Antibody Fv against the Mor transcription activator domain protein: review of the binding site and the swaps tried on it

The target is a Mor transcription activator domain-containing protein from Bacillota, possibly one domain of a longer chain; proteins of this family bind DNA to switch on transcription. The binder is an antibody Fv, made of VH and VL. The structures here are computed, and each effect is inferred by comparing how a structure prediction model rates the interfaces, so nothing has been measured. Residues are numbered sequentially along each chain, not by an antibody scheme.

Target sequence: MPKSVSFAEIKPIIGEEAALRLIDKYADSQVYIPNKMPEFPNPETRNEYIRNLSYSGKSIQELAEQFDLSKGYIYKILAGKN
Starting design: VH: QVQLQQWGAGLLKPSETLSLTCAVYGGSDDAIFRSWIRQPPGKGLEWIGEIEESGYANYNPSLKSRVTISVDTSKNQFSLKLSSVTAADTAVYYCARAVPLDDTLAIVNWGQGTLVTVSS VL: DVVMTQSPLSLPVTPGEPASISCRSSQSVLNSNGSNLLDWYLQKPGQSPQLLIYLASNRFSGVPDRFSGSGSGTDFTLKISRVEAEDVGVYYCMQNKRAPDTFGQGTKVEIK

Modelled complex:
Amino acid sequence: MPKSVSFAEIKPIIGEEAALRLIDKYADSQVYIPNKMPEFPNPETRNEYIRNLSYSGKSIQELAEQFDLSKGYIYKILAGKN
Amino acid sequence: QVQLQQWGAGLLKPSETLSLTCAVYGGSDDAIFRSWIRQPPGKGLEWIGEIEESGYANYNPSLKSRVTISVDTSKNQFSLKLSSVTAADTAVYYCARAVPLDDTLAIVNWGQGTLVTVSS
Amino acid sequence: DVVMTQSPLSLPVTPGEPASISCRSSQSVLNSNGSNLLDWYLQKPGQSPQLLIYLASNRFSGVPDRFSGSGSGTDFTLKISRVEAEDVGVYYCMQNKRAPDTFGQGTKVEIK
């Protein structure tokens, strides 16, 4: 069961400058903090790998389960850079 | 506004094949998933399966050996076939469309439902 | 399969009073992006189901703000702040994280 944390708990960990950038870019948003560093260096690299797997025959349902992403998010990756 | 209309035979004998068709009206057929859901009289909803834009079908394992979902893109229609029916397959059958909402594919458009009765 | 368990199964309410429906999943429906893949549907008498809430807490277009969803992981709640006569029907939660998609048993809301 994932925990919920307040922004006040996050701010001292990342510092004020990073906290202000988070607010500037992602105000009123939720984020999942994973239990380990992601396998890919950035989402764009992961997404290109997902597109290649789709070209090789993986379904949206299979990709969603493999990468622990929603079917809607997988669809957006496959439809382009939205 | 997208609307779904469905049709097919409503009375079957045991061992026959249930066959229902769903037509999509009111825009281009841009659904990501086309689904069938059923509801036995007085009971809850059961997901039968879905077919992705690519043509991959995902079926409820409880029905997988008997079910086929197919798409006719030229007619903007999709269909359900369920073979070897028994009285346990008596239900209202719904066709549905899942569309993108934020980061999910949500079932937004539902057909009017078709009661299929399998005589005992 | 992910089993969805709703409570109560029957919920008689007085118009104008709040209502609360619980949905529990046998496995977490929270994904790596922090999305809870849990939707709520209402089936009014004699009608097809209609989407109310998607991603646990987002109201679908046209759904009145007296409906709200909350929860995460395995425990979810749908609340109606002031029940109206048009809100009667059967409410279903549904998960779409793992195939097959599965619904709760339904909660019948009716005027007492």

The site lies toward the target's C-terminal end. Its helical residues are I60, Q61, E65, F67, K71, G72, Y73, Y75 and K76, and its loop residues are G57, K58, S59, D68, L69 and S70. In the starting model, VH covers most of it: I32 and P100 rest against target Y75, F33 against I60 and K71, E50 forms a salt bridge with K71, and D103 forms one with K76. VL works around target D68, where S32 hydrogen-bonds and K97 forms a salt bridge, while VL D101 pairs with K71. The starting design is the first lead.

1. This candidate carries VL A99S, in CDR-L3. A99 sits against target Q61, and its backbone hydrogen-bonds to E65. The complex formed by the target and the binder bearing A99S is likely no different from the current lead, which stays as it is. S99 makes only marginal contact with Q61 and E65 in the model. The small side chain probably contributes little here either way.

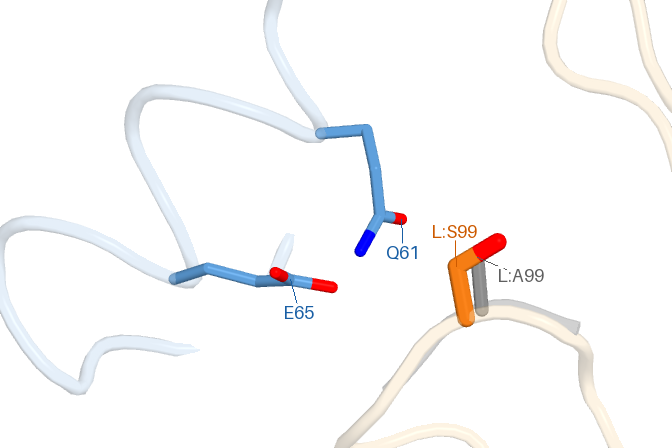
VL A99S beside target residues Q61 and E65, with the old side chain in gray, the new one in orange and the target's residues in blue. These views use one predicted model apiece and draw its polar contacts as dashes; only those that persist from model to model count as bonds in the text.

2. The swap is VL N33I, in CDR-L1. N33 lies at the fringe of the interface, lightly touching target D68, L69 and Y73. N33I: no change in binding is predicted, and the lead stands. I33 does rest against L69 and Y73, as a greasy side chain might, but the added contact brings no predicted gain, and the model does not show why.

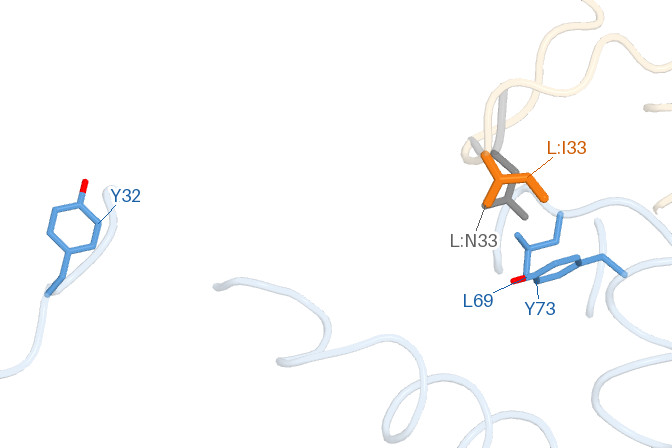
VL N33I near target residues Y32, L69 and Y73.

3. Four swaps come together: VH E52H and Y56Q in CDR-H2, and VL R98K and A99K in CDR-L3. E52 sits against target S59 and I60, and its side chain hydrogen-bonds to the backbone of I60 and Q61. Y56 covers S59, R98 grazes E65, and A99 contacts Q61 and E65. The predicted affinity flag is down, by a wide margin, so the lead is kept. None of the four new side chains is placed with confidence, so the contacts cannot explain the drop. Losing the negative charge of E52 may matter, but the swaps cannot be separated.

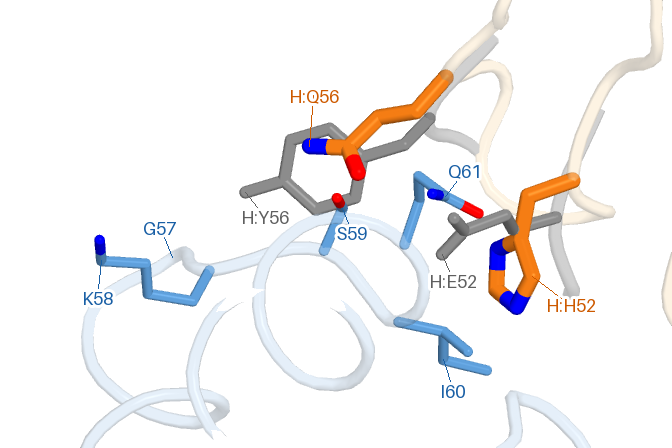
VH E52H and Y56Q facing target residues G57, K58, S59, I60 and Q61.

4. Next is VH L105W, in CDR-H3. L105 rests against target K71 and G72. Under L105W, the interface with the target is predicted to become weaker, and the lead does not change. The model gives no reliable position for W105, so there is no contact to blame. The bulk of tryptophan may simply be hard to fit at this spot.

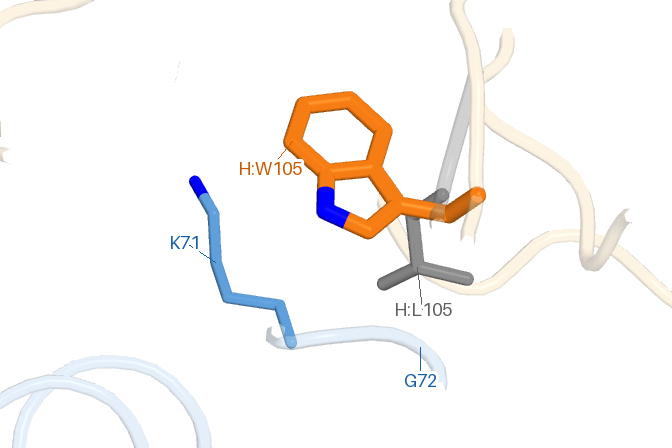
VH L105W at target residues K71 and G72.

5. The candidate has VH Y56K, in CDR-H2, where Y56 lies against target S59. The complex formed by the target and the binder bearing Y56K is likely tighter than with the current lead, so K56 is carried forward. The K56 side chain hydrogen-bonds to the backbone of target S54 and K58 and covers G57, K58 and S59. VL R98 also gains a salt bridge with E65. A plausible reason is that lysine, long and polar, suits a stretch of exposed loop backbone.

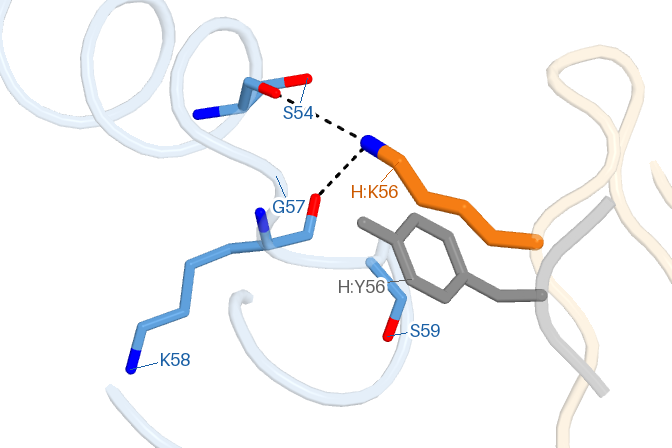
VH Y56K along target residues S54, G57, K58 and S59.

6. On the K56 lead, the swap is VH D103Q, in CDR-H3. The D103 backbone hydrogen-bonds to target S70; the salt bridge with K76 seen in the starting model is not listed for this lead. D103Q: a much worse binder, by prediction, so D103 stays. Q103 keeps the backbone bond to S70 and even rests against Y73, while VL R98 loses its salt bridge with E65. The likely cost is the negative charge itself, which would favor a position near the positive K76.

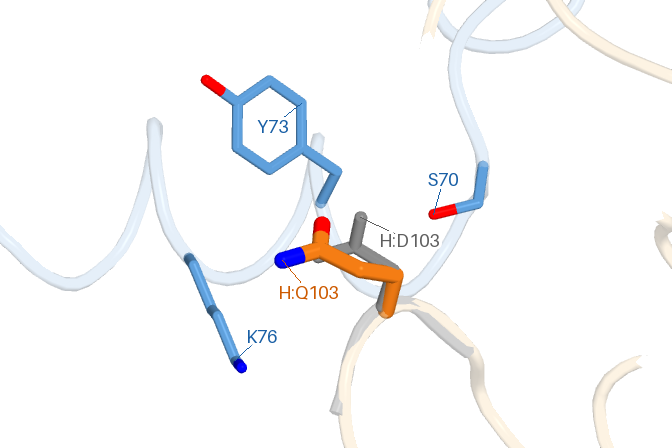
VH D103Q with target residues S70, Y73 and K76.

7. VH L105E returns to the CDR-H3 position where L105 lies against target K71 and G72. The predicted affinity flag is up, and E105 joins K56 in the lead. The E105 side chain hydrogen-bonds to the backbone of K71 and G72 and still covers K71. A negatively charged, polar side chain probably suits this spot beside a lysine better than a greasy one.

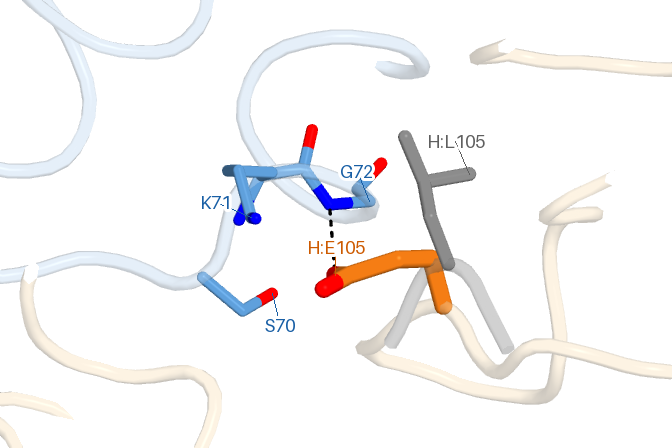
VH L105E with target residues S70, K71 and G72.

8. The same position is swapped again, now as VH E105W. E105 brings the side-chain hydrogen bonds to the backbone of target K71 and G72, plus contact with K71. Under E105W, the interface with the target is predicted to become far weaker, and E105 is retained. W105 lies against K71 and G72 but makes none of those hydrogen bonds. Surface contact alone apparently does not make up for the lost polar bonds and charge.

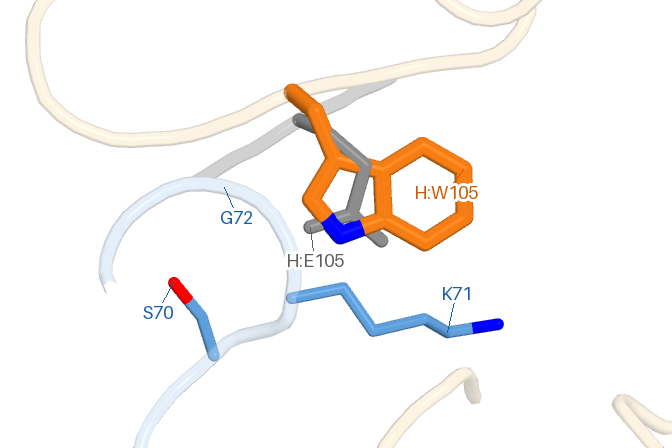
VH E105W with target residues S70, K71 and G72.

9. VL N33L revisits CDR-L1, where N33 only skims target D68, L69 and Y73. The complex formed by the target and the binder bearing N33L is likely no different from the current lead, which is unchanged. L33 rests against L69 and Y73, just as isoleucine did. Greasy contact at this edge seems to be worth little.

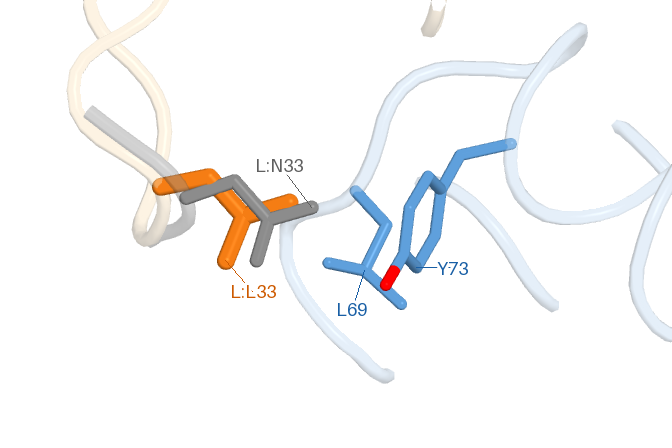
VL N33L near target residues L69 and Y73.

10. The swap is VH P100A, in CDR-H3, where P100 sits against target Y75. P100A: no change in binding is expected, and P100 stays. A100 has no steady contact with the target. The proline's contact with Y75 therefore looks dispensable in this model.

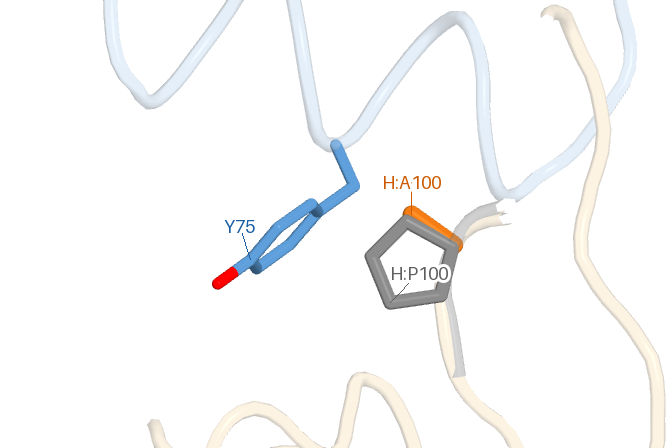
VH P100A beside target residue Y75.

11. VL A99N is the swap in CDR-L3. A99 rests against target Q61 and hydrogen-bonds to E65 through its backbone. The predicted affinity flag is flat, so the lead is kept. N99 holds on to the backbone bond with E65 but gives up the contact with Q61. That bond does not depend on the side chain, which may be why the swap is tolerated.

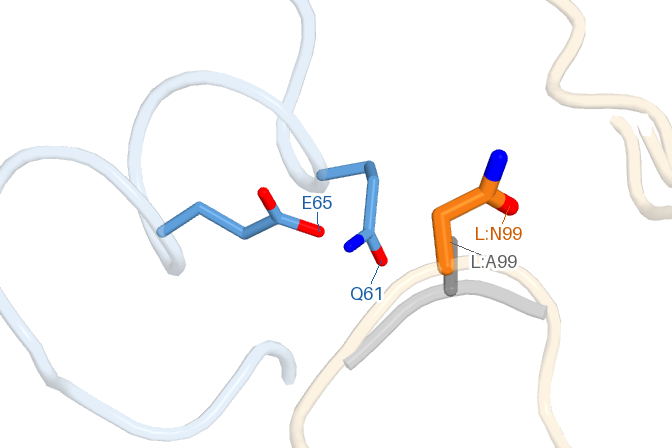
VL A99N with target residues Q61 and E65.

12. VH P100S tests CDR-H3 again at the residue that sits against target Y75. Under P100S, the interface with the target is predicted to become neither stronger nor weaker, and the lead holds. S100 leaves Y75 and has only a glancing contact with K76. As with alanine, losing the proline's contact appears to cost little.

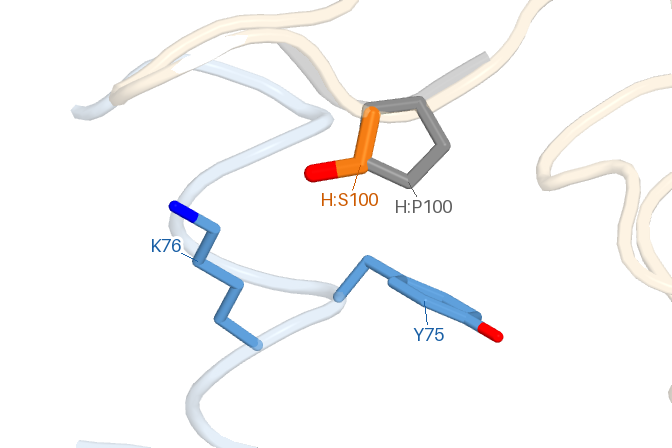
VH P100S with target residues Y75 and K76.

13. VH K56R alters CDR-H2, where K56 covers target G57, K58 and S59 and its side chain hydrogen-bonds to the backbone of K58. The complex formed by the target and the binder bearing K56R is likely no different from the current lead, and K56 remains. The R56 side chain hydrogen-bonds to the backbone of G57 and K58 and lies against K58 and S59. Both residues are long and positively charged, which probably explains the match.

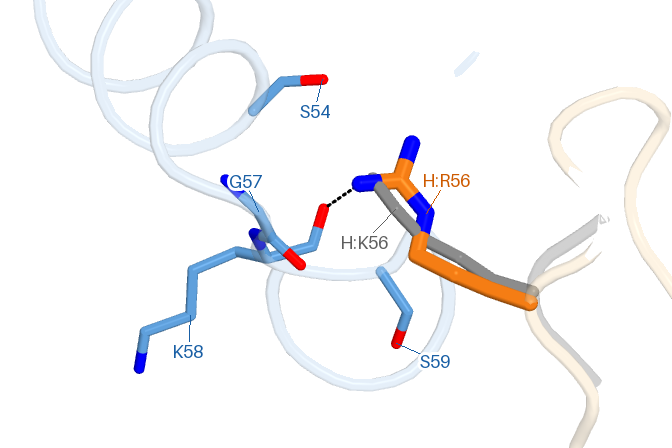
VH K56R along target residues S54, G57, K58 and S59.

14. Four VH swaps arrive together: D30S and I32D in CDR-H1, D103E and E105Q in CDR-H3. D30 lightly touches target Y75, and I32 rests against it. D103 bonds to S70 through its backbone, sits against Y73 and forms a salt bridge with K76. E105 bonds to the backbone of K71 and G72. This combination: a much worse binder, by prediction, and none of it is kept. S30 and D32 have no steady contact, E103 bonds to S70 and G72 but loses the salt bridge with K76, and Q105 only rests against K71. Lost charge pairing is a likely factor, though no single swap can be blamed.

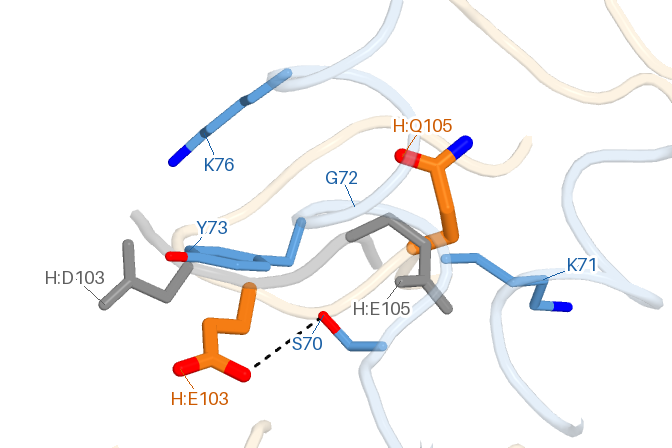
VH D103E and E105Q with target residues S70, K71, G72, Y73 and K76.

15. Another four come together: VH A98S in CDR-H3, VL S35D in CDR-L1, and VL A99S and D101Y in CDR-L3. A98 and S35 have no steady contact with the target, A99 meets Q61 and E65, and D101 forms a salt bridge with K71. The predicted affinity flag is up, and all four are carried forward. S98 and D35 still do not touch the target, S99 keeps both contacts of A99, and Y101 trades the salt bridge for contact with K71. Tyrosine may offer K71 a broad aromatic surface, but the gain cannot be assigned to any one swap.

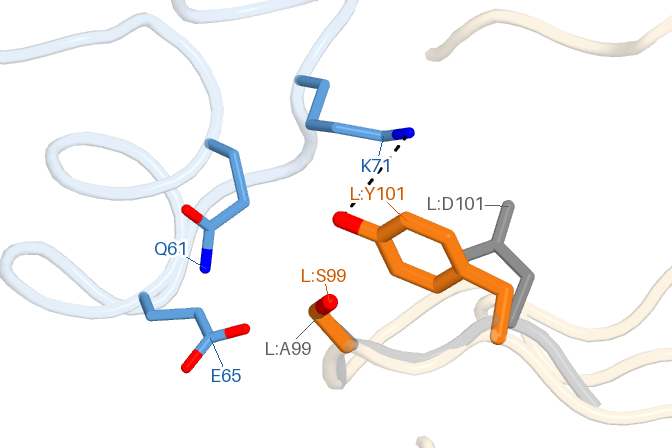
VL A99S and D101Y with target residues Q61, E65 and K71.

16. The swap is VH E105R, in CDR-H3. In this lead the E105 side chain hydrogen-bonds to the backbone of target K71 and G72, and it also forms a salt bridge with K71. Under E105R, the interface with the target is predicted to become far weaker, and E105 stays. R105 lies against K71, G72 and Y75. Placing a positive charge beside K71 probably causes repulsion where there was attraction.

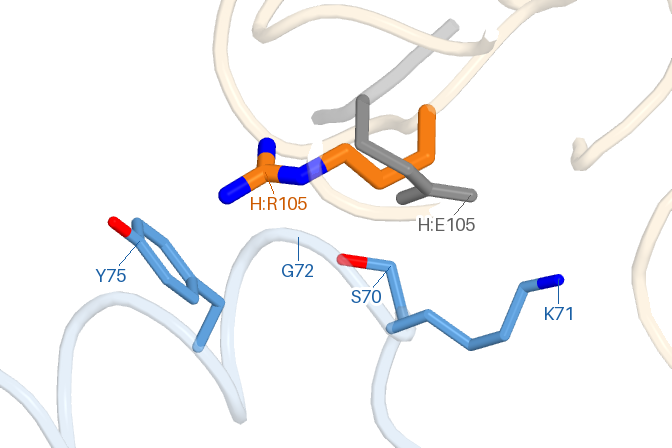
VH E105R with target residues S70, K71, G72 and Y75.

The overall best is the lead set by candidate 15. It differs from the start by VH Y56K, A98S and L105E, and VL S35D, A99S and D101Y, and its predicted binding is far better than the starting design's.

Final design: VH: QVQLQQWGAGLLKPSETLSLTCAVYGGSDDAIFRSWIRQPPGKGLEWIGEIEESGKANYNPSLKSRVTISVDTSKNQFSLKLSSVTAADTAVYYCARSVPLDDTEAIVNWGQGTLVTVSS VL: DVVMTQSPLSLPVTPGEPASISCRSSQSVLNSNGDNLLDWYLQKPGQSPQLLIYLASNRFSGVPDRFSGSGSGTDFTLKISRVEAEDVGVYYCMQNKRSPYTFGQGTKVEIK

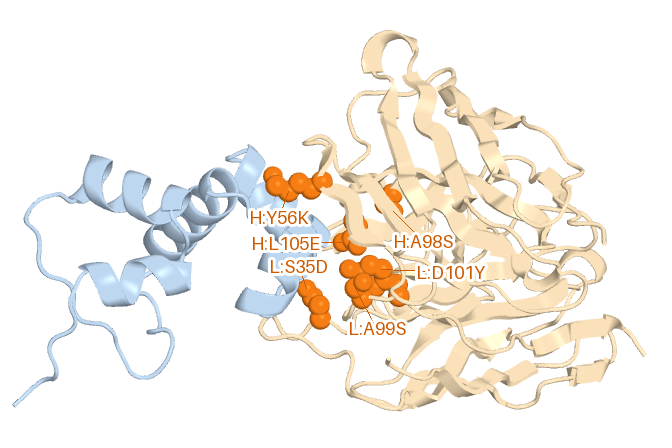
The whole final complex, with the target in pale blue, the binder in pale orange and the side chains that differ from the start as orange spheres.

What this target wants from a binder, as far as the predictions go, is negative charge from VH against its lysines. At VH 105, beside target K71 and G72, they favor glutamate over leucine, and they disfavor tryptophan and arginine; glutamine appeared only in a losing combination. At VH 103, near K76, they favor keeping aspartate: glutamine is much worse, and glutamate was tried only among other swaps.

At VH 56, along the G57 to S59 loop, a long, positive side chain is favored, with lysine and arginine about equal and both expected to beat tyrosine. VH E52 and I32 were changed only in losing groups, so keeping them is the cautious choice.

Other positions look forgiving. VH 100 accepts proline, alanine or serine, and VL 33 accepts asparagine, isoleucine or leucine. VL 99 accepts alanine, serine or asparagine, while lysine there was seen only in a losing group. Tyrosine at VL 101 belongs to a winning group, so its own value is unproven. VH E50 and F33, and VL S32 and K97, hold their contacts in the final model but were never varied, so their importance is presumed. Above all, the predictions advise against trading a well-placed charge for mere bulk.